Side-chain choices for a minibinder against a DNA repair methyltransferase

The binder covered a patch of helices and neighbouring loops on methylated-DNA--protein-cysteine methyltransferase from Actinomycetota, where arginines and aromatic rings lay among small glycines and alanines. All structures and effects on binding described here came from computation, not experiment.

Target sequence: MTPTDLHRRTLASPIGTLTLVASDAGLRAVLWPDERTGRVPLPEAIPEDPDHPVLVAAADQLEEWFAGDRTDFDLPLDPAGTAFQQAVWQALAAIPHGRTRTYGDVAEAAVGDRGRARAVGAAIGRNPLSIVVPCHRVVGADGSLTGFAGGLEVKRRLLDHESGAAALPLGGT

Starting binder, 74 residues: SEDDAEIDALYAKLSPEQRELFDNLYHELSIAGVPDSVILERLREFKRTRPLDLESFREFVAEMREVIRAYAAQ

In silico complex, binder last:
């Protein structure tokens, strides 16, 4: 039971089965195959509706993105979060495909204050729209991979895919 | 908040390398949903009992990763 009507579908991908959630206002969540309970707050029961227009568009664009045919998403987004979280997620969305930023860079972009990098890290960990809002593009100043809700191996594969260093290994079947 | 001010005061004393470790740790703690009260309790104990140098701080981060693993298993 929820005051907002949500719809879900799954999407097979090279990194496993993703779960997509939408409201009538836009894409609410893109969940990892091994998504941890509670990281993205959602009702326990969300009806399957694979033909919902937002879910069709998101699935199509994600398939194109995995195939290397798309670098940016053109989707209505409806992430739930605080004003601070949404500012951080908007700053993440602005990181260009194939580029990376540090926590401090994101803090500067989101709120004009590199001193907020710790709080930014917390907000990045709550990103409800994996891949579409590209938290995988945040790395340490020394280039080290940092935390990632989908796991560090997946993060490495996504970054390599974007840089053109490697195709994602599960061919288009 | 007063908890944020306490954490910010420690953060100001950290080296750049320690700050990177802490930013990343906070990202990981957030992913796992570790409550702020747990983080603060462990941080206060660290401040009371161990020097603020890079090796000790790396050990603290490693300990917090075990806490993350426990929360992720719930």
């Amino acid at each position: 039971m929820t005051p907002t009507d949500l719809h879900r579908r799954t999407l097979a991908s090279p990194i496993g089965t993703l779960t997509l959630v939408a409201s009538d206002a836009g894409l609410r969540a893109v969940l990892w195959p091994d998504e941890r309970t509670g990281r993205v707050p959602l009702p326990e029961a969300i009806p399957e509706d694979p033909d919902h227009p937002v879910l069709v568009a998101a699935a199509d664009q994600l398939e194109e993105w995995f195939a290397g045919d798309r670098t940016d998403f053109d989707l209505p987004l409806d992430p739930a979060g605080t004003a601070f979280q949404q500012a951080v997620w908007q700053a993440l969305a602005a990181i260009p495909h194939g580029r990376t930023r540090t926590y401090g860079d994101v803090a500067e972009a989101a709120v004009g204050d590199r001193g907020r990098a710790r709080a930014v890290g917390a907000a990045i960990g709550r990103n409800p729209l994996s891949i579409v809002v590209p938290c995988h593009r945040v790395v340490g100043a020394d280039g080290s991979l940092t935390g990632f809700a989908g796991g560090l191996e997946v993060k490495r594969r996504l970054l390599d895919h974007e840089s053109g260093a490697a195709a994602l290994p599960l061919g288009g079947t | 908040s007063e908890d944020d001010a306490e954490i910010d005061a420690l953060y100001a004393k950290l080296s750049p390398e320690q700050r990177e470790l802490f930013d990343n740790l906070y990202h990981e703690l957030s992913i796992a949903g570790v409550p702020d009260s747990v983080i603060l309790e462990r941080l206060r104990e660290f401040k009371r009992t161990r020097p603020l140098d890079l090796e000790s701080f790396r050990e603290f981060v490693a300990e917090m990763r075990e806490v993350i693993r426990a929360y992720a298993a719930q």

The binder's I7, D8 and Y11 in helix 1, and F22, D23 and Y26 in helix 2, surrounded target R118. Further along helix 2, H27 met target Y103 and I31 rested against target G125, F148 and A149. Every replacement below was made on the binder, starting from the best design so far, which I call the template.

The L25→V/H27→F/S30→K design was predicted to grip the target far less tightly than the starting template. H27 had hydrogen-bonded to target Y103, and S30 to the backbone of target A122, while L25 had no steady contact. Phenylalanine lacks histidine's polar nitrogens and lysine is much longer than serine, but the design could not be placed reliably, so these remained possible explanations only.

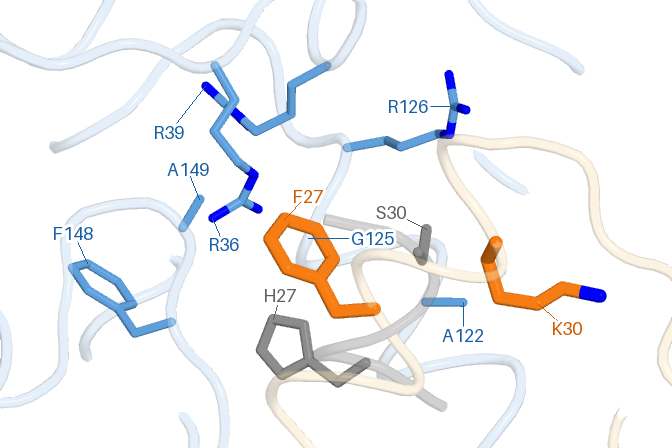
H27→F/S30→K near target A122, G125 and R126, with old side chains gray, new ones orange and target residues blue. In every panel, a dashed line is a polar contact in that particular model; a bond that most other predictions lack is treated as absent in the text.

With I7→L/Y11→E, computed affinity fell far below the template's. Both original residues had lain against target R118, and no dependable binding geometry emerged for the new pair. Offering that arginine an acid apparently did not make up for altering its packing partners.

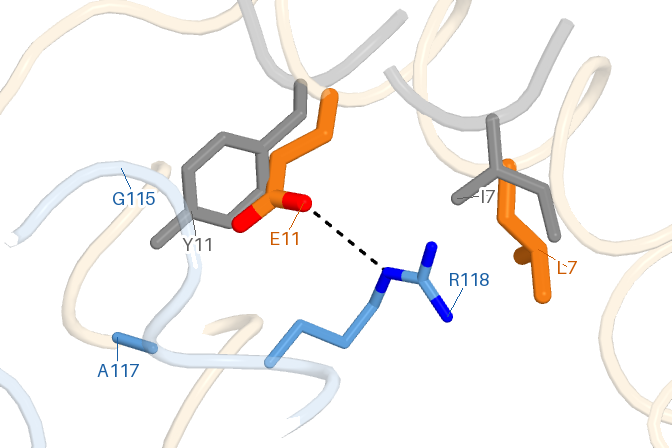
I7→L/Y11→E beside target G115, A117 and R118.

H27→R/I31→L probably impaired binding, going by the model. R27 hydrogen-bonded to target Y103 and T146 but lost histidine's packing against I124 and G147, while L31 kept isoleucine's partners and added others. Binder D23 also lost its contacts, suggesting that helix 2 sat differently.

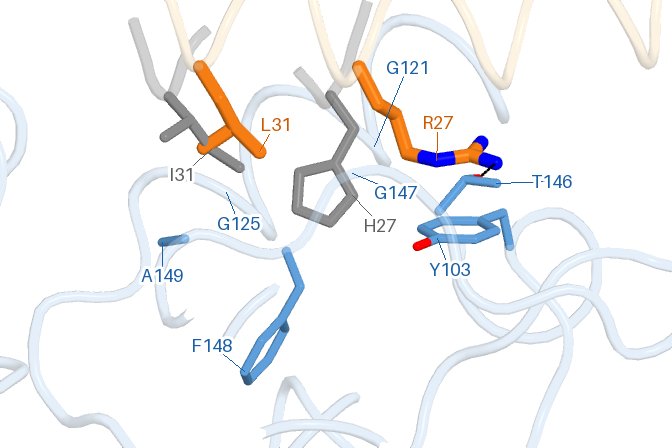
H27→R/I31→L among target Y103, G121, T146 and F148.

The D23→N/Y26→A design may well have bound more tightly, the prediction indicated, and it became the template. N23 kept aspartate's contacts with target Y103, A117 and the R118 backbone, and A26 still touched R118. The backbone of binder D4 gained a hydrogen bond to target R118, and D8 a salt bridge to target R116, although binder N24 lost its hydrogen bonds. Removing the bulky ring perhaps let helix 1 settle closer, but neither replacement was tested alone.

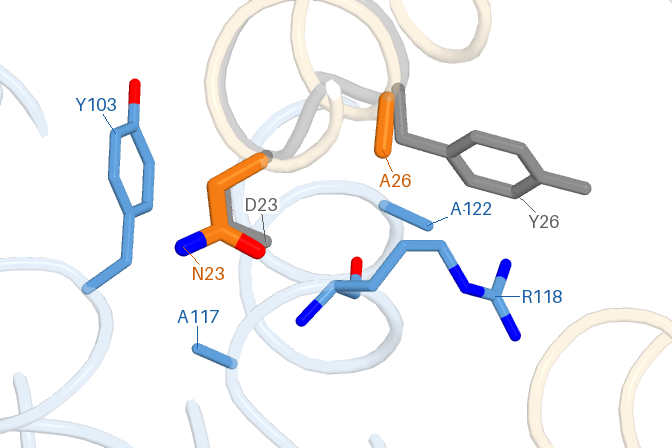
D23→N/Y26→A beside target Y103, A117, R118 and A122.

D4→S/Y11→F/N23→D greatly weakened predicted binding. S4 offered target R118 a hydrogen bond but no salt bridge, and F11 still lay against it. D23 held on to target A117 while losing Y103 and the R118 backbone. New contacts from binder N24, H27 and E28 evidently did not compensate.

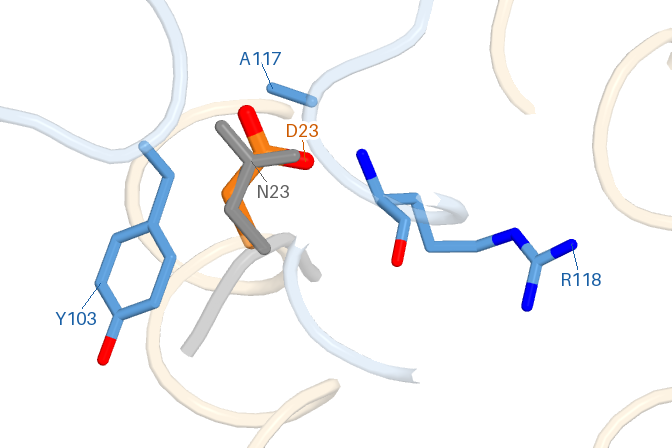
N23→D next to target Y103, A117 and R118.

The N24→D/A26→Y/H27→I form had a far looser modelled grip than the template. These positions had touched target T146, R118 and Y103, respectively. Isoleucine cannot reproduce histidine's hydrogen bond, but without a trustworthy complex the loss could not be traced to any one change.

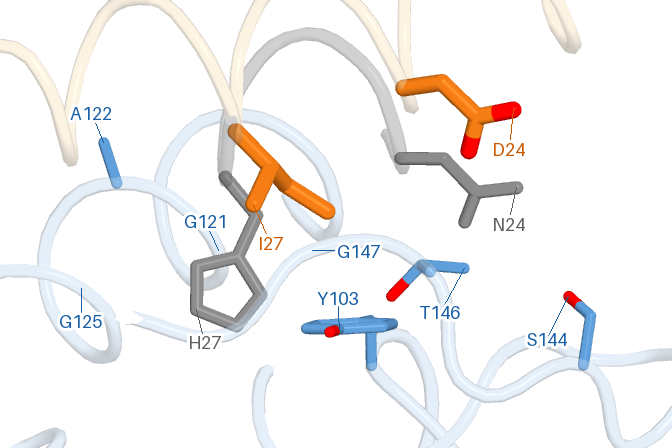
N24→D/H27→I near target Y103, G121 and T146.

For N23→D/H27→I/I31→L, expected affinity dropped steeply. N23 and H27 had both touched target Y103, and I31 had covered the target loop around F148. The new arrangement was uncertain. The design shared I27 with the previous one, which made histidine's loss a suspect without isolating it.

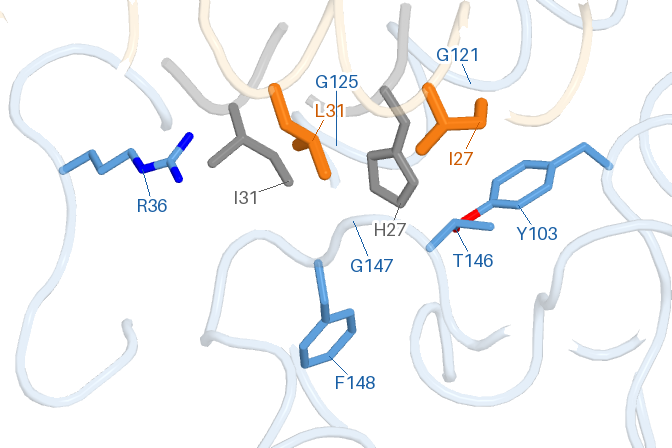
H27→I/I31→L near target Y103, G125 and F148.

E20→D/N24→P/R69→A probably improved binding, as modelled, and all three replacements entered the template. D20 stayed against target A141, and position 69 in helix 4 had no steady contact before or after. N24 had been touching only target T146, whereas P24 also reached Y103. Proline often disrupts helices, but here its compact ring may have suited a site where asparagine no longer made hydrogen bonds.

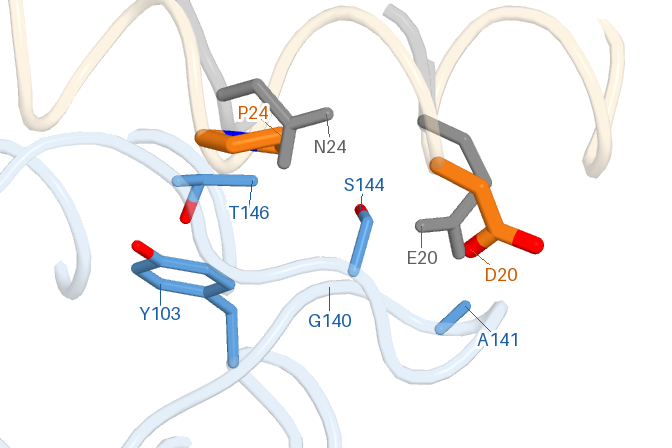
E20→D/N24→P beside target Y103, A141 and T146.

By the calculation, the D8→T/Y11→L design may well have bound far less tightly than this new template. D8 had formed salt bridges with target R116 and R118, while neutral T8 found no steady partner. L11 still touched R118, but binder N23 lost its hydrogen bond to that residue's backbone. Lost charge pairing was a plausible contributor.

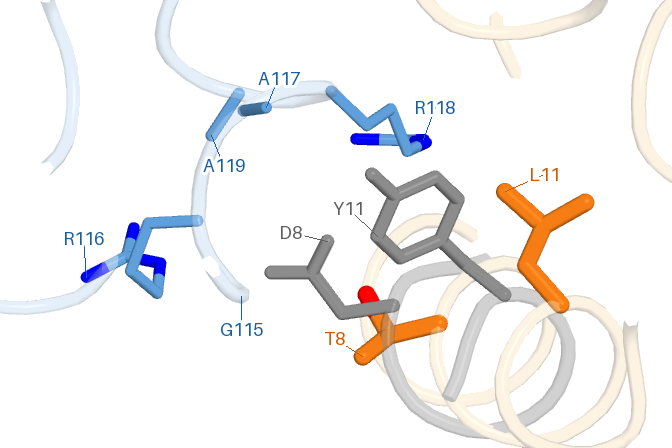
D8→T/Y11→L beside target R116, A117 and R118.

D4→E/L29→M had essentially no effect on predicted binding, so the template stayed. E4 preserved the salt bridge to target R118, and neither residue at position 29 engaged the target steadily. Position 4's backbone hydrogen bond and binder D8's bridge to target R116 both disappeared, suggesting that they were dispensable here.

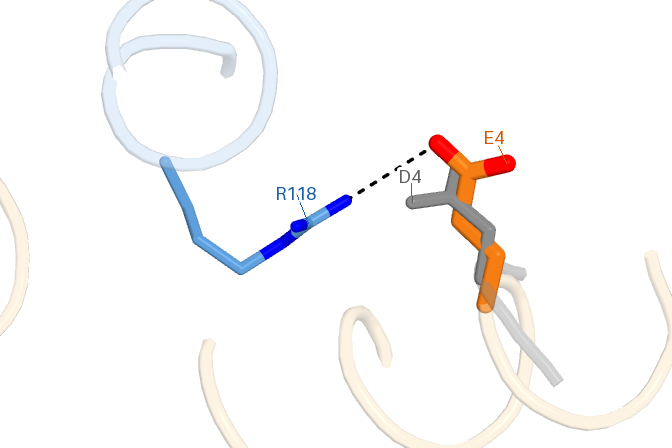
D4→E next to target R118.

The D4→E/D8→L/F22→M form was computed to hold the target less tightly. E4 now only grazed target R118, and L8 traded aspartate's salt bridges for a glancing contact with target G115. M22 leaned on R118 as phenylalanine had. Since E4 had just been tolerated, the missing charge at position 8 seemed the likelier cause.

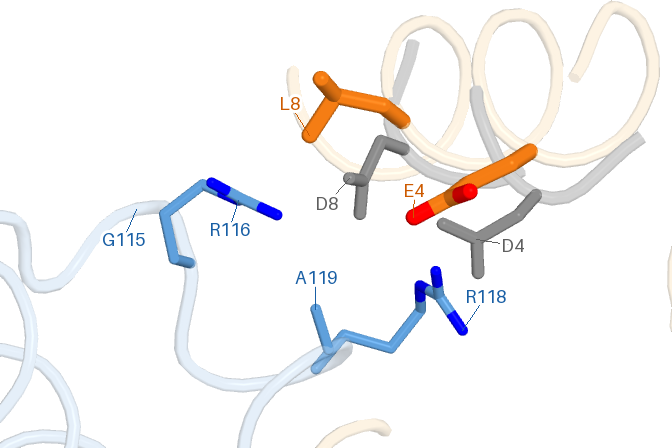
D4→E/D8→L near target G115, R116 and R118.

With D4→W/D8→W/F22→E, modelled affinity decreased sharply. W4 lay against target R118 and W8 against target R116 and A119, in place of the salt bridges from helix 1. E22 added its own bridge to R118, but neither that nor the large rings appeared to substitute for the original acids.

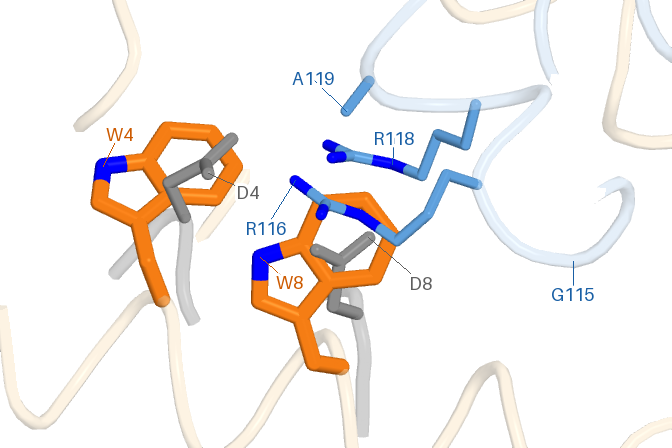
D4→W/D8→W beside target R116, R118 and A119.

A62→R/A70→E probably made no difference to binding, according to the prediction, and was not carried forward. Both positions lay in helix 4 and lacked steady target contacts with either side chain.

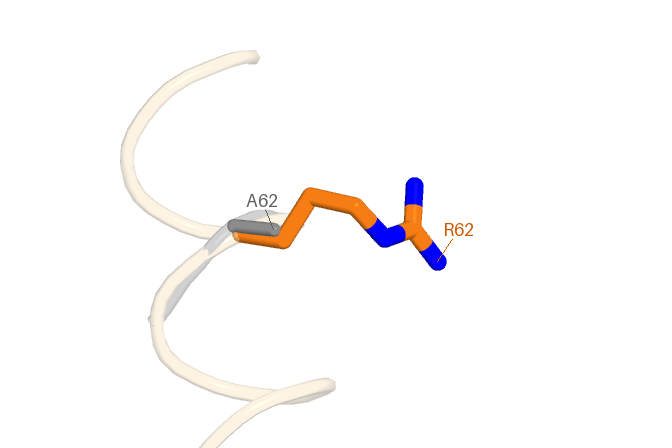
A62→R, with no target residue close enough to be drawn.

The N23→Y/I31→V/A72→E design was expected to bind far less tightly than the template. Y23 reached target G104 and hydrogen-bonded to the backbone of R114 instead of R118. Binder D8 and Y11 both let go of target R118, which paired with binder D36. V31 kept isoleucine's packing partners and position 72 stayed out of the interface, so the large tyrosine may have driven the rearrangement.

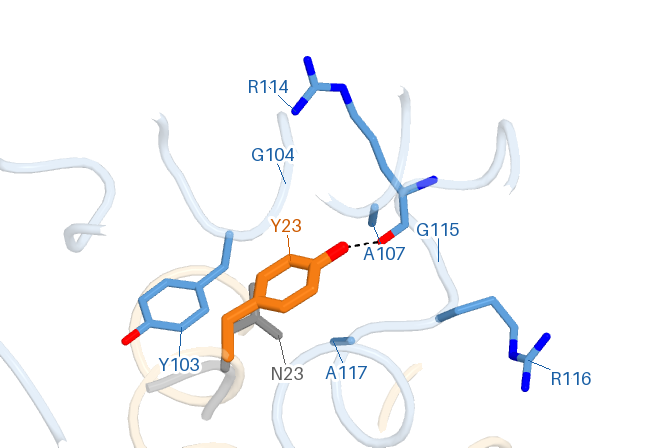
N23→Y among target Y103, G104, R114 and A117.

D20→L/N23→T/A26→Y weakened computed binding. L20 only brushed target A141, where aspartate had packed, and T23 kept target Y103 and A117 but lost the hydrogen bond to the R118 backbone. Y26 reached target A122 as well as R118, which apparently did not offset those losses.

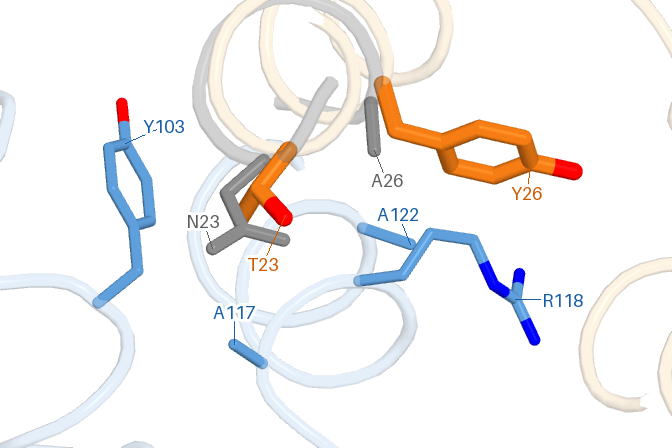
N23→T/A26→Y beside target Y103, A117, R118 and A122.

The best design overall therefore carried E20→D/D23→N/N24→P/Y26→A/R69→A. It was predicted to bind far better than the starting binder, with a confidently modelled interface.

Final sequence: SEDDAEIDALYAKLSPEQRDLFNPLAHELSIAGVPDSVILERLREFKRTRPLDLESFREFVAEMREVIAAYAAQ

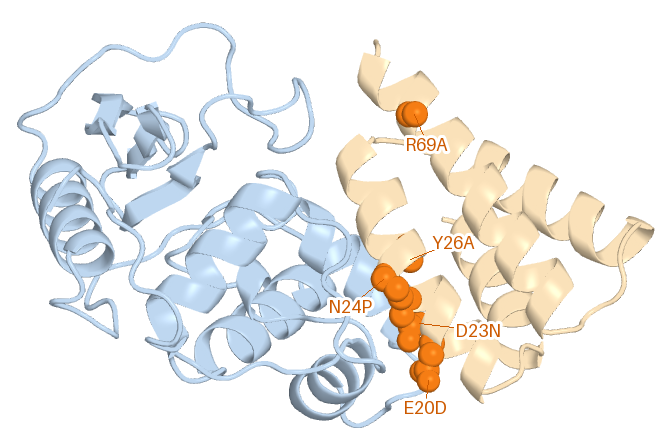
The final complex, with the target pale blue, the binder pale orange and side chains that differ from the start as orange spheres.

The predictions favored a binder that enclosed target R118 with both charge and packing: acids at positions 4 and 8, supported by I7, Y11, F22 and a small A26. Glutamate was tolerated at 4, whereas every design that removed D8 fared worse. Along helix 2, they favored asparagine at 23 to meet the target's R118 backbone, proline at 24 against target Y103 and T146, and histidine at 27 to combine a hydrogen bond with close packing. D20, a small polar S30 and a hydrophobic I31 extended that face.

Because replacements came in groups, these preferences were inferences. The changes to avoid were those found in designs with weaker predicted binding: swapping the helix 1 acids for neutral or bulky residues, putting a large ring at 23, restoring tyrosine at 26, and giving up Y11 or H27.